The target is an ABM domain-containing protein from Paraburkholderia: MIRINTNGTEAWMIVAIGRFYLRADNISHFEAAWLRVCPLFTNKPGYRGHRLGPQCEDEGCYVLEVEWDSLDAQSAFMMHGDFQTFLHALWPYFSADPDLYHFEPLAQPSRFPAI

The starting nanobody, numbered sequentially rather than by an antibody scheme: QVQLQESGGGLVQPGGSLRLSCAASGFTSGDIYDSWVRQAPGEGREWVSTIDVNTNSTYYADSVEGRFTIARDNVKNTLYLLMDSLKSDDTAVYYCARAVIRGLGTMRFYWGQGTQVTVSS

Folding the sequences together gives this model.
């Protein structure tokens, strides 16, 4: 079910944020592995989009932002065997445990007043 | 605290076989994934194989599938890598590692110190 917040259209989505700390000598290998395996999650039900890049304050930290229809959609991917392939191609390059969290963005109230 | 110790590395001829072991100690809970990862001199780390400790599902990198077998002894809390048909390209330090995932928000990674495998004629 889609909950409608302000204008009766697409309501809820979930943004997943991951911060991945990389060994300095592994950054290029991480980026190559990323390109090979990111299709494993971008073709899953409920996927909306993503961005990945180095954190401006610390280039050894990569920030991944993924938009999903719901937490259930992300959880379904995490239960899929492709998640294991995706995870295990990337995590050998980490120098520390990642920070992972999710938020539910507000409907675009900052661009236009609610009507 | 989780500790991982590898053993069983050594020198072997091409086409030979070797079994690596990784003893795990310490308490963990959650979704647990045990892996082998290798690093050749001057290279980045390369994932080799993973076993899901809870389901026993196994996963392999393309470069080793059909030649290597990951297995786990739950009684001894020991992870194994059975390596057959070894090639010079398999020369590396082999690390065992454990990923512990708790829900959507927590991942913890634990690494052993590595064991050297050398494939040379």
């Amino acid at each position: 079910m889609i909950r409608i917040n302000t204008n009766g259209t697409e309501a809820w989505m979930i943004v997943a944020i991951g911060r991945f700390y990389l060994r300095a000598d592994n950054i290029s290998h991480f980026e190559a592995a990323w390109l090979r395996v990111c299709p494993l999650f971008t073709n899953k039900p409920g996927y909306r989009g993503h961005r990945l890049g180095p954190q401006c304050e610390d280039e050894g930290c990569y920030v991944l932002e993924v938009e999903w229809d719901s937490l259930d959609a992300q959880s379904a991917f995490m239960m899929h065997g492709d998640f294991q392939t995706f995870l295990h191609a990337l995590w050998p390059y980490f120098s520390a445990d990642p920070d992972l969290y999710h938020f539910e963005p507000l409907a675009q109230p900052s661009r236009f007043p609610a009507i | 605290q989780v500790q991982l110790q590898e053993s069983g590395g050594g020198l072997v001829q091409p086409g030979g076989s070797l079994r690596l072991s990784c003893a795990a100690s310490g308490f963990t809970s959650g979704d647990i994934y045990d892996s082998w990862v290798r690093q050749a001199p001057g290279e980045g780390r390369e994932w080799v194989s993973t076993i899901d400790v809870n389901t026993n599902s196994t996963y392999y990198a393309d470069s080793v599938e059909g030649r290597f077998t990951i297995a786990r002894d739950n009684v001894k809390n020991t992870l194994y890598l059975l390596m057959d048909s070894l090639k010079s390209d398999d020369t590396a330090v082999y690390y065992c590692a454990r990923a512990v995932i708790r829900g959507l928000g927590t991942m913890r990674f634990y690494w052993g110190q590595g064991t050297q495998v050398t494939v040379s004629s």

All structures and effects on binding described here were computed, not measured.

The first variant made the change Y33R in the binder's CDR1, where tyrosine hydrogen-bonded to target Q84 and lay against Q84 and H88. It scored below the start, and no reliable complex was modelled. A flexible, charged arginine may be a poor substitute for a flat ring against this target helix.

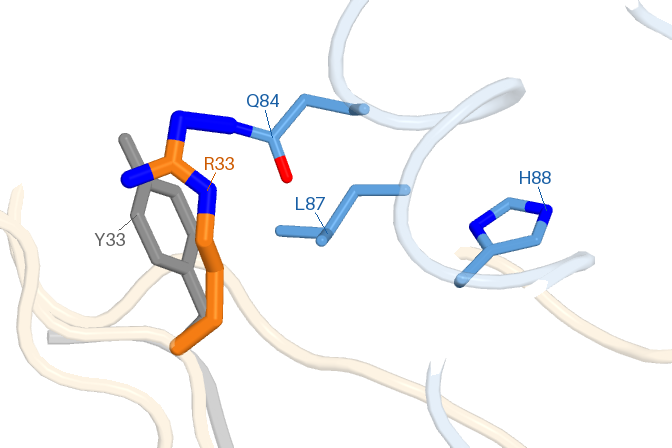
Binder Y33R, with the old side chain gray, the new one orange, and target Q84, L87 and H88 blue. Dashes in these pictures mark polar contacts in a single prediction; only those that persist from model to model count as bonds in the text.

Next, binder Y59Q in CDR2 was paired with A97W in CDR3. The tyrosine had only grazed target Q84 and T85, while the alanine sat against target W91. Predicted binding was reduced, and the binder's placement became uncertain. Tryptophan may have crowded W91, though neither change was tested alone.

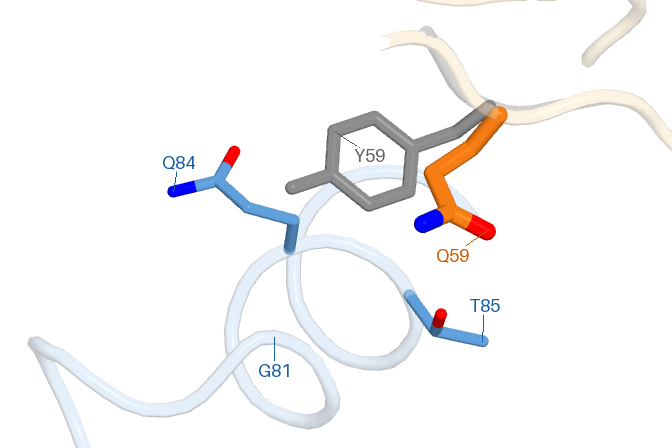
Binder Y59Q, overlaid on the earlier pose, with target G81, Q84 and T85.

Binder Y33I and Y59F together replaced the tyrosine bonded to target Q84 and the one skimming Q84 and T85. The result was a predicted loss, leaving the start as the running best. There was no dependable structure, but losing the ring and hydroxyl at position 33 would fit the Y33R result.

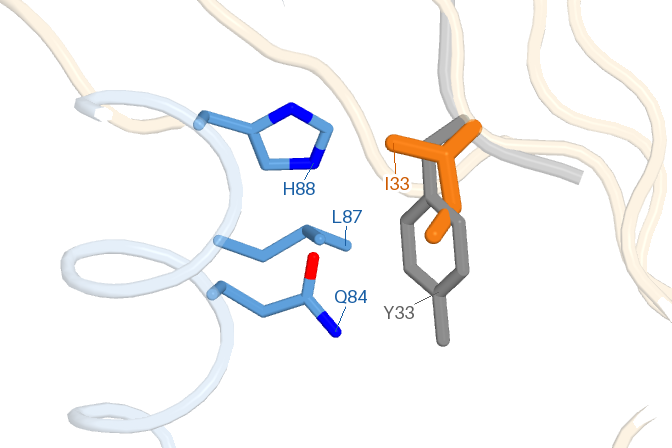
Binder Y33I, overlaid on the earlier pose, with target Q84, L87 and H88.

G105N added a side chain to a binder CDR3 glycine that had scarcely reached target L100. It brought a large predicted gain and became the running best. The asparagine rested on L100, probably filling space beside that target strand; replacing glycine may also have steadied the loop.

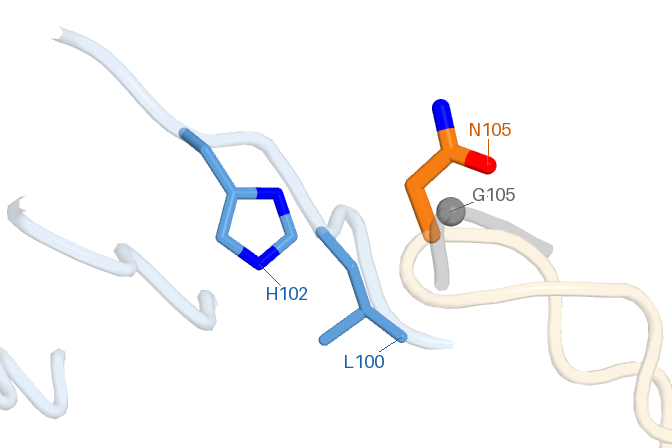
Binder G105N with target L100 and H102.

On that background, binder Y33N and R108Y altered the tyrosine bonded to target Q84 and the CDR3 arginine salt-bridged to target D97. This variant scored far below the running best and could not be placed reliably. Loss of the ring, the charge pair or both could have been responsible.

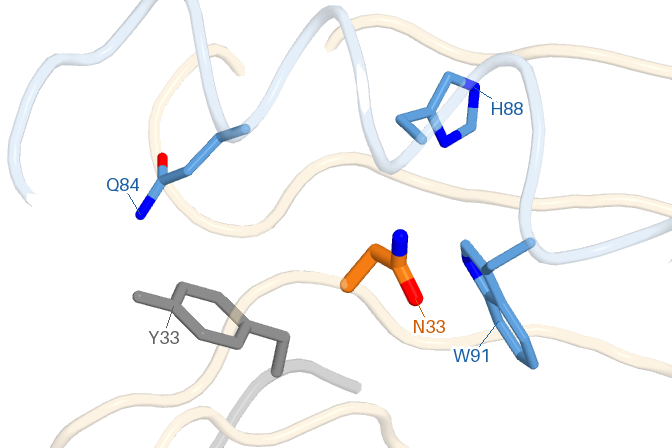
Binder Y33N with target Q84, H88 and W91.

F109W enlarged a binder CDR3 residue that nestled among target W91, F94 and P98 and made a backbone hydrogen bond to D97. Predicted binding fell sharply. No trustworthy pose emerged, so it is only an inference that this hydrophobic site is too tight for an indole.

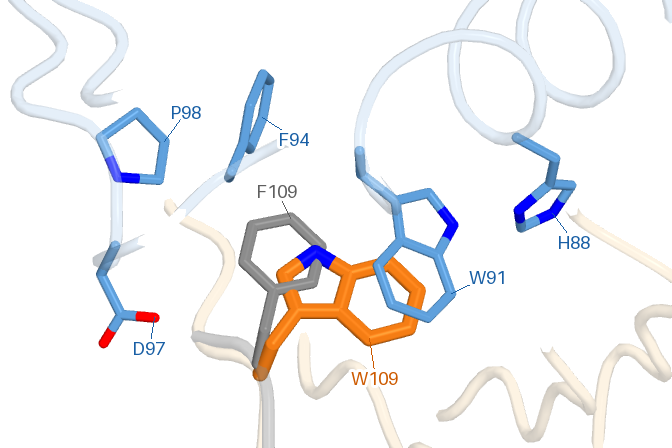
Binder F109W, overlaid on the earlier pose, with target H88, W91, F94, D97 and P98.

Another variant combined binder Y33S, at the contact with target Q84, and G103M, at a CDR3 glycine that brushed target M78. A large predicted loss followed, with the binding mode unresolved. Removing the tyrosine again seemed a likely cause, although methionine could also have disturbed the loop.

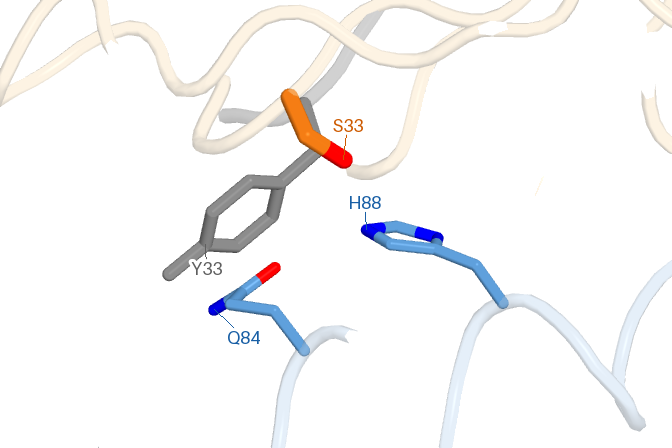
Binder Y33S, overlaid on the earlier pose, with target Q84 and H88.

N105F exchanged the binder asparagine lying on target L100 for phenylalanine. Predicted binding was greatly reduced. The ring met target H102 instead of L100, and binder L104 picked up a contact with target Q74. A large aromatic side chain apparently could not settle where the compact asparagine had.

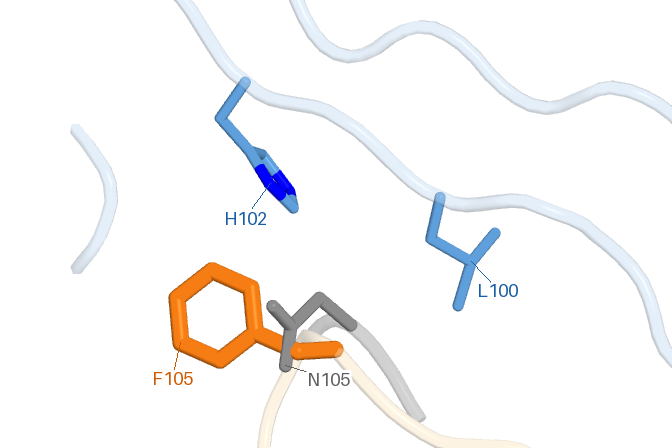
Binder N105F with target L100 and H102.

T50F and G103W put aromatic rings in place of the binder's CDR2 threonine, which touched target H88, and the glycine near target M78. The pair scored far below the running best. The model settled on no clear arrangement, and either ring may have been too bulky.

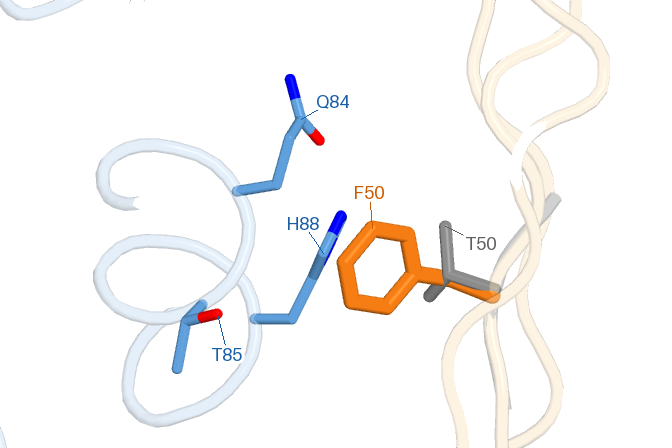
Binder T50F, overlaid on the earlier pose, with target Q84, T85 and H88.

L104F changed a binder CDR3 leucine that lay along target helix residues L71, S75 and M78. The predicted loss was large, and no convincing complex was obtained. Both side chains are hydrophobic, so shape probably mattered: a broad, rigid ring may not follow the helix surface as a branched leucine does.

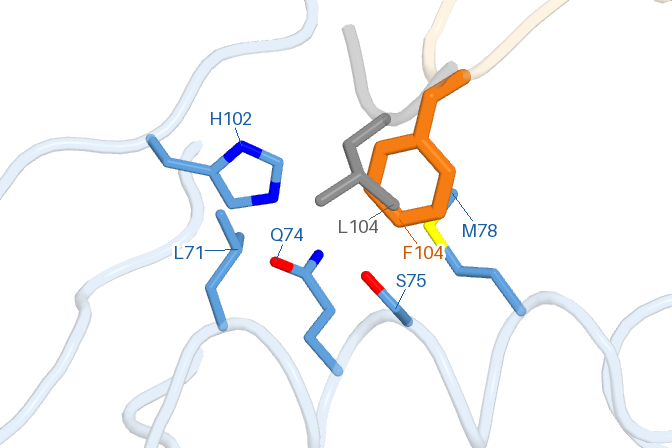
Binder L104F with target L71, Q74, S75, M78 and H102.

With R108G alone, the binder arginine paired with target D97 became glycine. Predicted binding dropped steeply, and the pose was left in doubt. The missing salt bridge was the simplest explanation and would also fit the variant containing R108Y, though glycine may have loosened CDR3 as well.

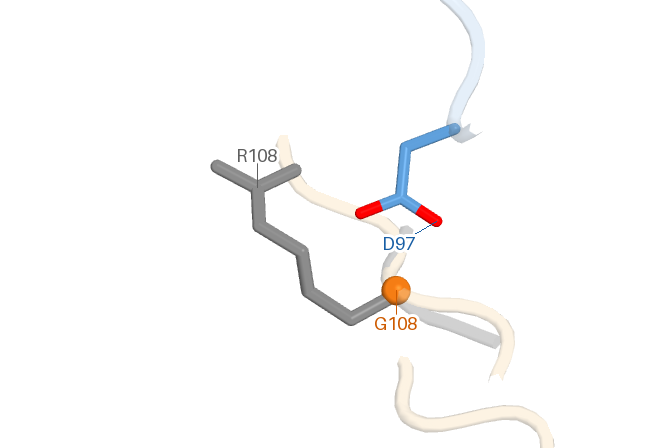
Binder R108G with target D97.

A99R lengthened a binder CDR3 residue that had no consistent contact with the target. It scored above the running best and was carried forward alongside N105. The arginine hydrogen-bonded to target Q84 and H88 and lay against W91. Elsewhere, binder Y59 gained contact with target H88 and binder F109 packed against target D97, while binder I101 left target F83. Arginine likely suited this spot because it could reach across to two polar side chains while covering part of an aromatic one.

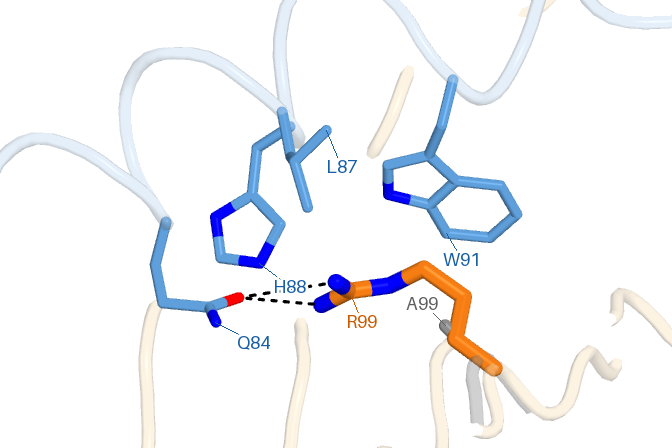
Binder A99R with target Q84, L87, H88 and W91.

Binder F109H placed a smaller, polar ring where phenylalanine touched target W91, F94, D97 and P98. Predicted binding was reduced. Histidine kept the contacts with W91, F94 and P98 and the backbone bond to D97, and added another hydrogen bond to D97. However, binder R99 lost its bond to target H88, and binder M107 came away from target L100. The extra polar bond apparently did not repay those losses and the weaker hydrophobic fit.

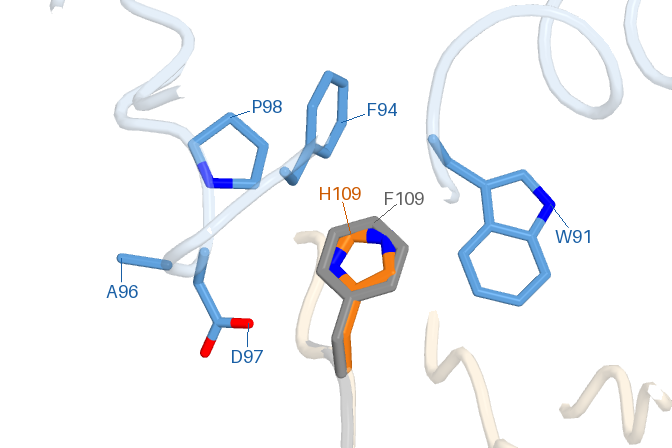
Binder F109H with target W91, F94, A96, D97 and P98.

Binder D31R and N105T came together, changing a CDR1 aspartate with no lasting target contact and the asparagine on target L100. Predicted binding improved, and both changes entered the running best. R31 hydrogen-bonded to the backbone of target M78 and leaned on M79, while T105 stayed on L100. Binder L104 gained contact with target H102, binder M107 traded target L87 for F83, and binder Y59 lost contact with target Q84. The gain could have come from the new CDR1 anchor, a better-seated CDR3 or both, since neither change was isolated.

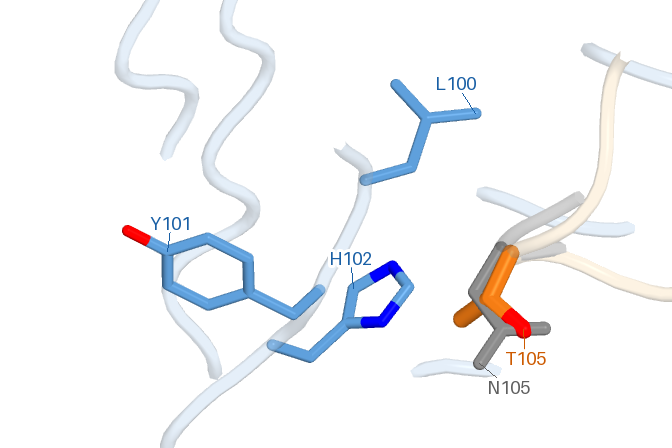
Binder N105T with target L100, Y101 and H102.

S35I made the binder CDR1 serine beside target W91 larger and hydrophobic. This variant scored far below the running best. Isoleucine still touched W91, but binder R99 lost both its contact with that ring and its bond to target H88, while R99 and binder M107 now met target L87. The added bulk probably pushed the arginine out of its favored position.

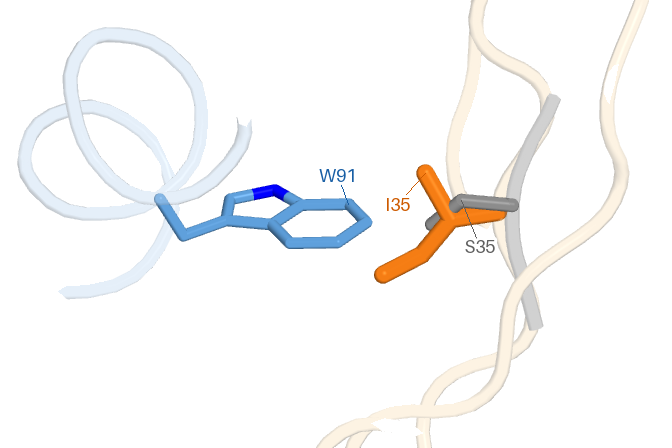
Binder S35I with target W91.

T50A trimmed the binder threonine that by now both touched and hydrogen-bonded to target H88. The outcome was a predicted loss. Alanine hardly reached H88, binder Y59 also lost hold of it, and binder F109 no longer packed against target D97. New contacts from binder R99 and M107 to target L87, and from binder I101 to target F83, did not compensate. Threonine seemed to offer H88 a hydroxyl on a side chain of suitable size.

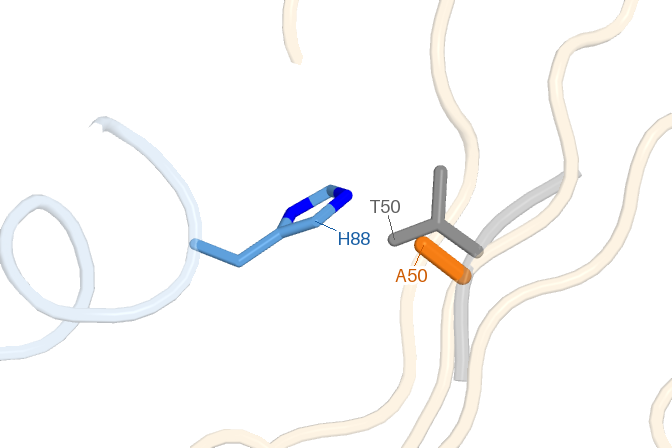
Binder T50A with target H88.

The best design overall carried D31R, A99R and G105T relative to the start, and scored far above it: QVQLQESGGGLVQPGGSLRLSCAASGFTSGRIYDSWVRQAPGEGREWVSTIDVNTNSTYYADSVEGRFTIARDNVKNTLYLLMDSLKSDDTAVYYCARRVIRGLTTMRFYWGQGTQVTVSS

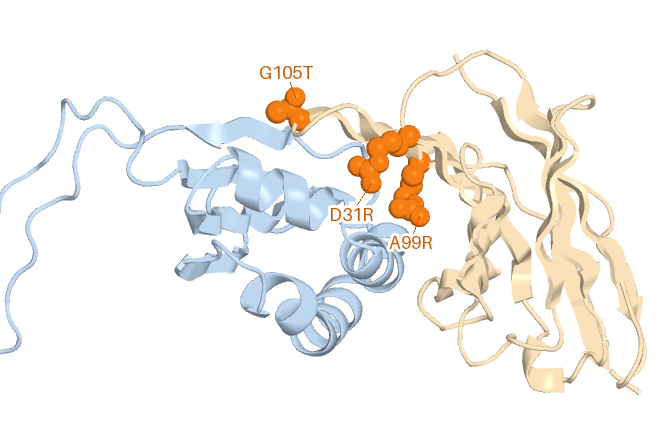
The whole final complex, with the target pale blue, the binder pale orange and the side chains that differ from the start as orange spheres.

The predictions favor a binder that surrounds target Q84, H88 and W91 and extends CDR3 over the neighboring loop and strand. On that helix they favor binder arginine at 99 to engage all three residues, threonine at 50 to bond with H88, and a small side chain such as serine at 35. Binder Y33 and A97 also look worth keeping: every variant replacing either scored lower, although only Y33R was tested alone. Binder framework residues V37, R45, W47 and W111 complete the modelled cover over target H88, W91 and P92.

Along the binder's CDR3, the predictions favor leucine at 104 against target L71 and S75, a compact asparagine or threonine at 105 on target L100, arginine at 108 opposite target D97, and phenylalanine at 109 among target W91, F94 and P98. Binder M107, never varied, adds hydrophobic contact, and binder R31 may add an anchor at target M78 and M79. The predictions argue against larger aromatic rings at binder positions 104, 105 and 109, a polar ring at 109, extra bulk at 35, and removing the side chains that pair with target D97 and H88.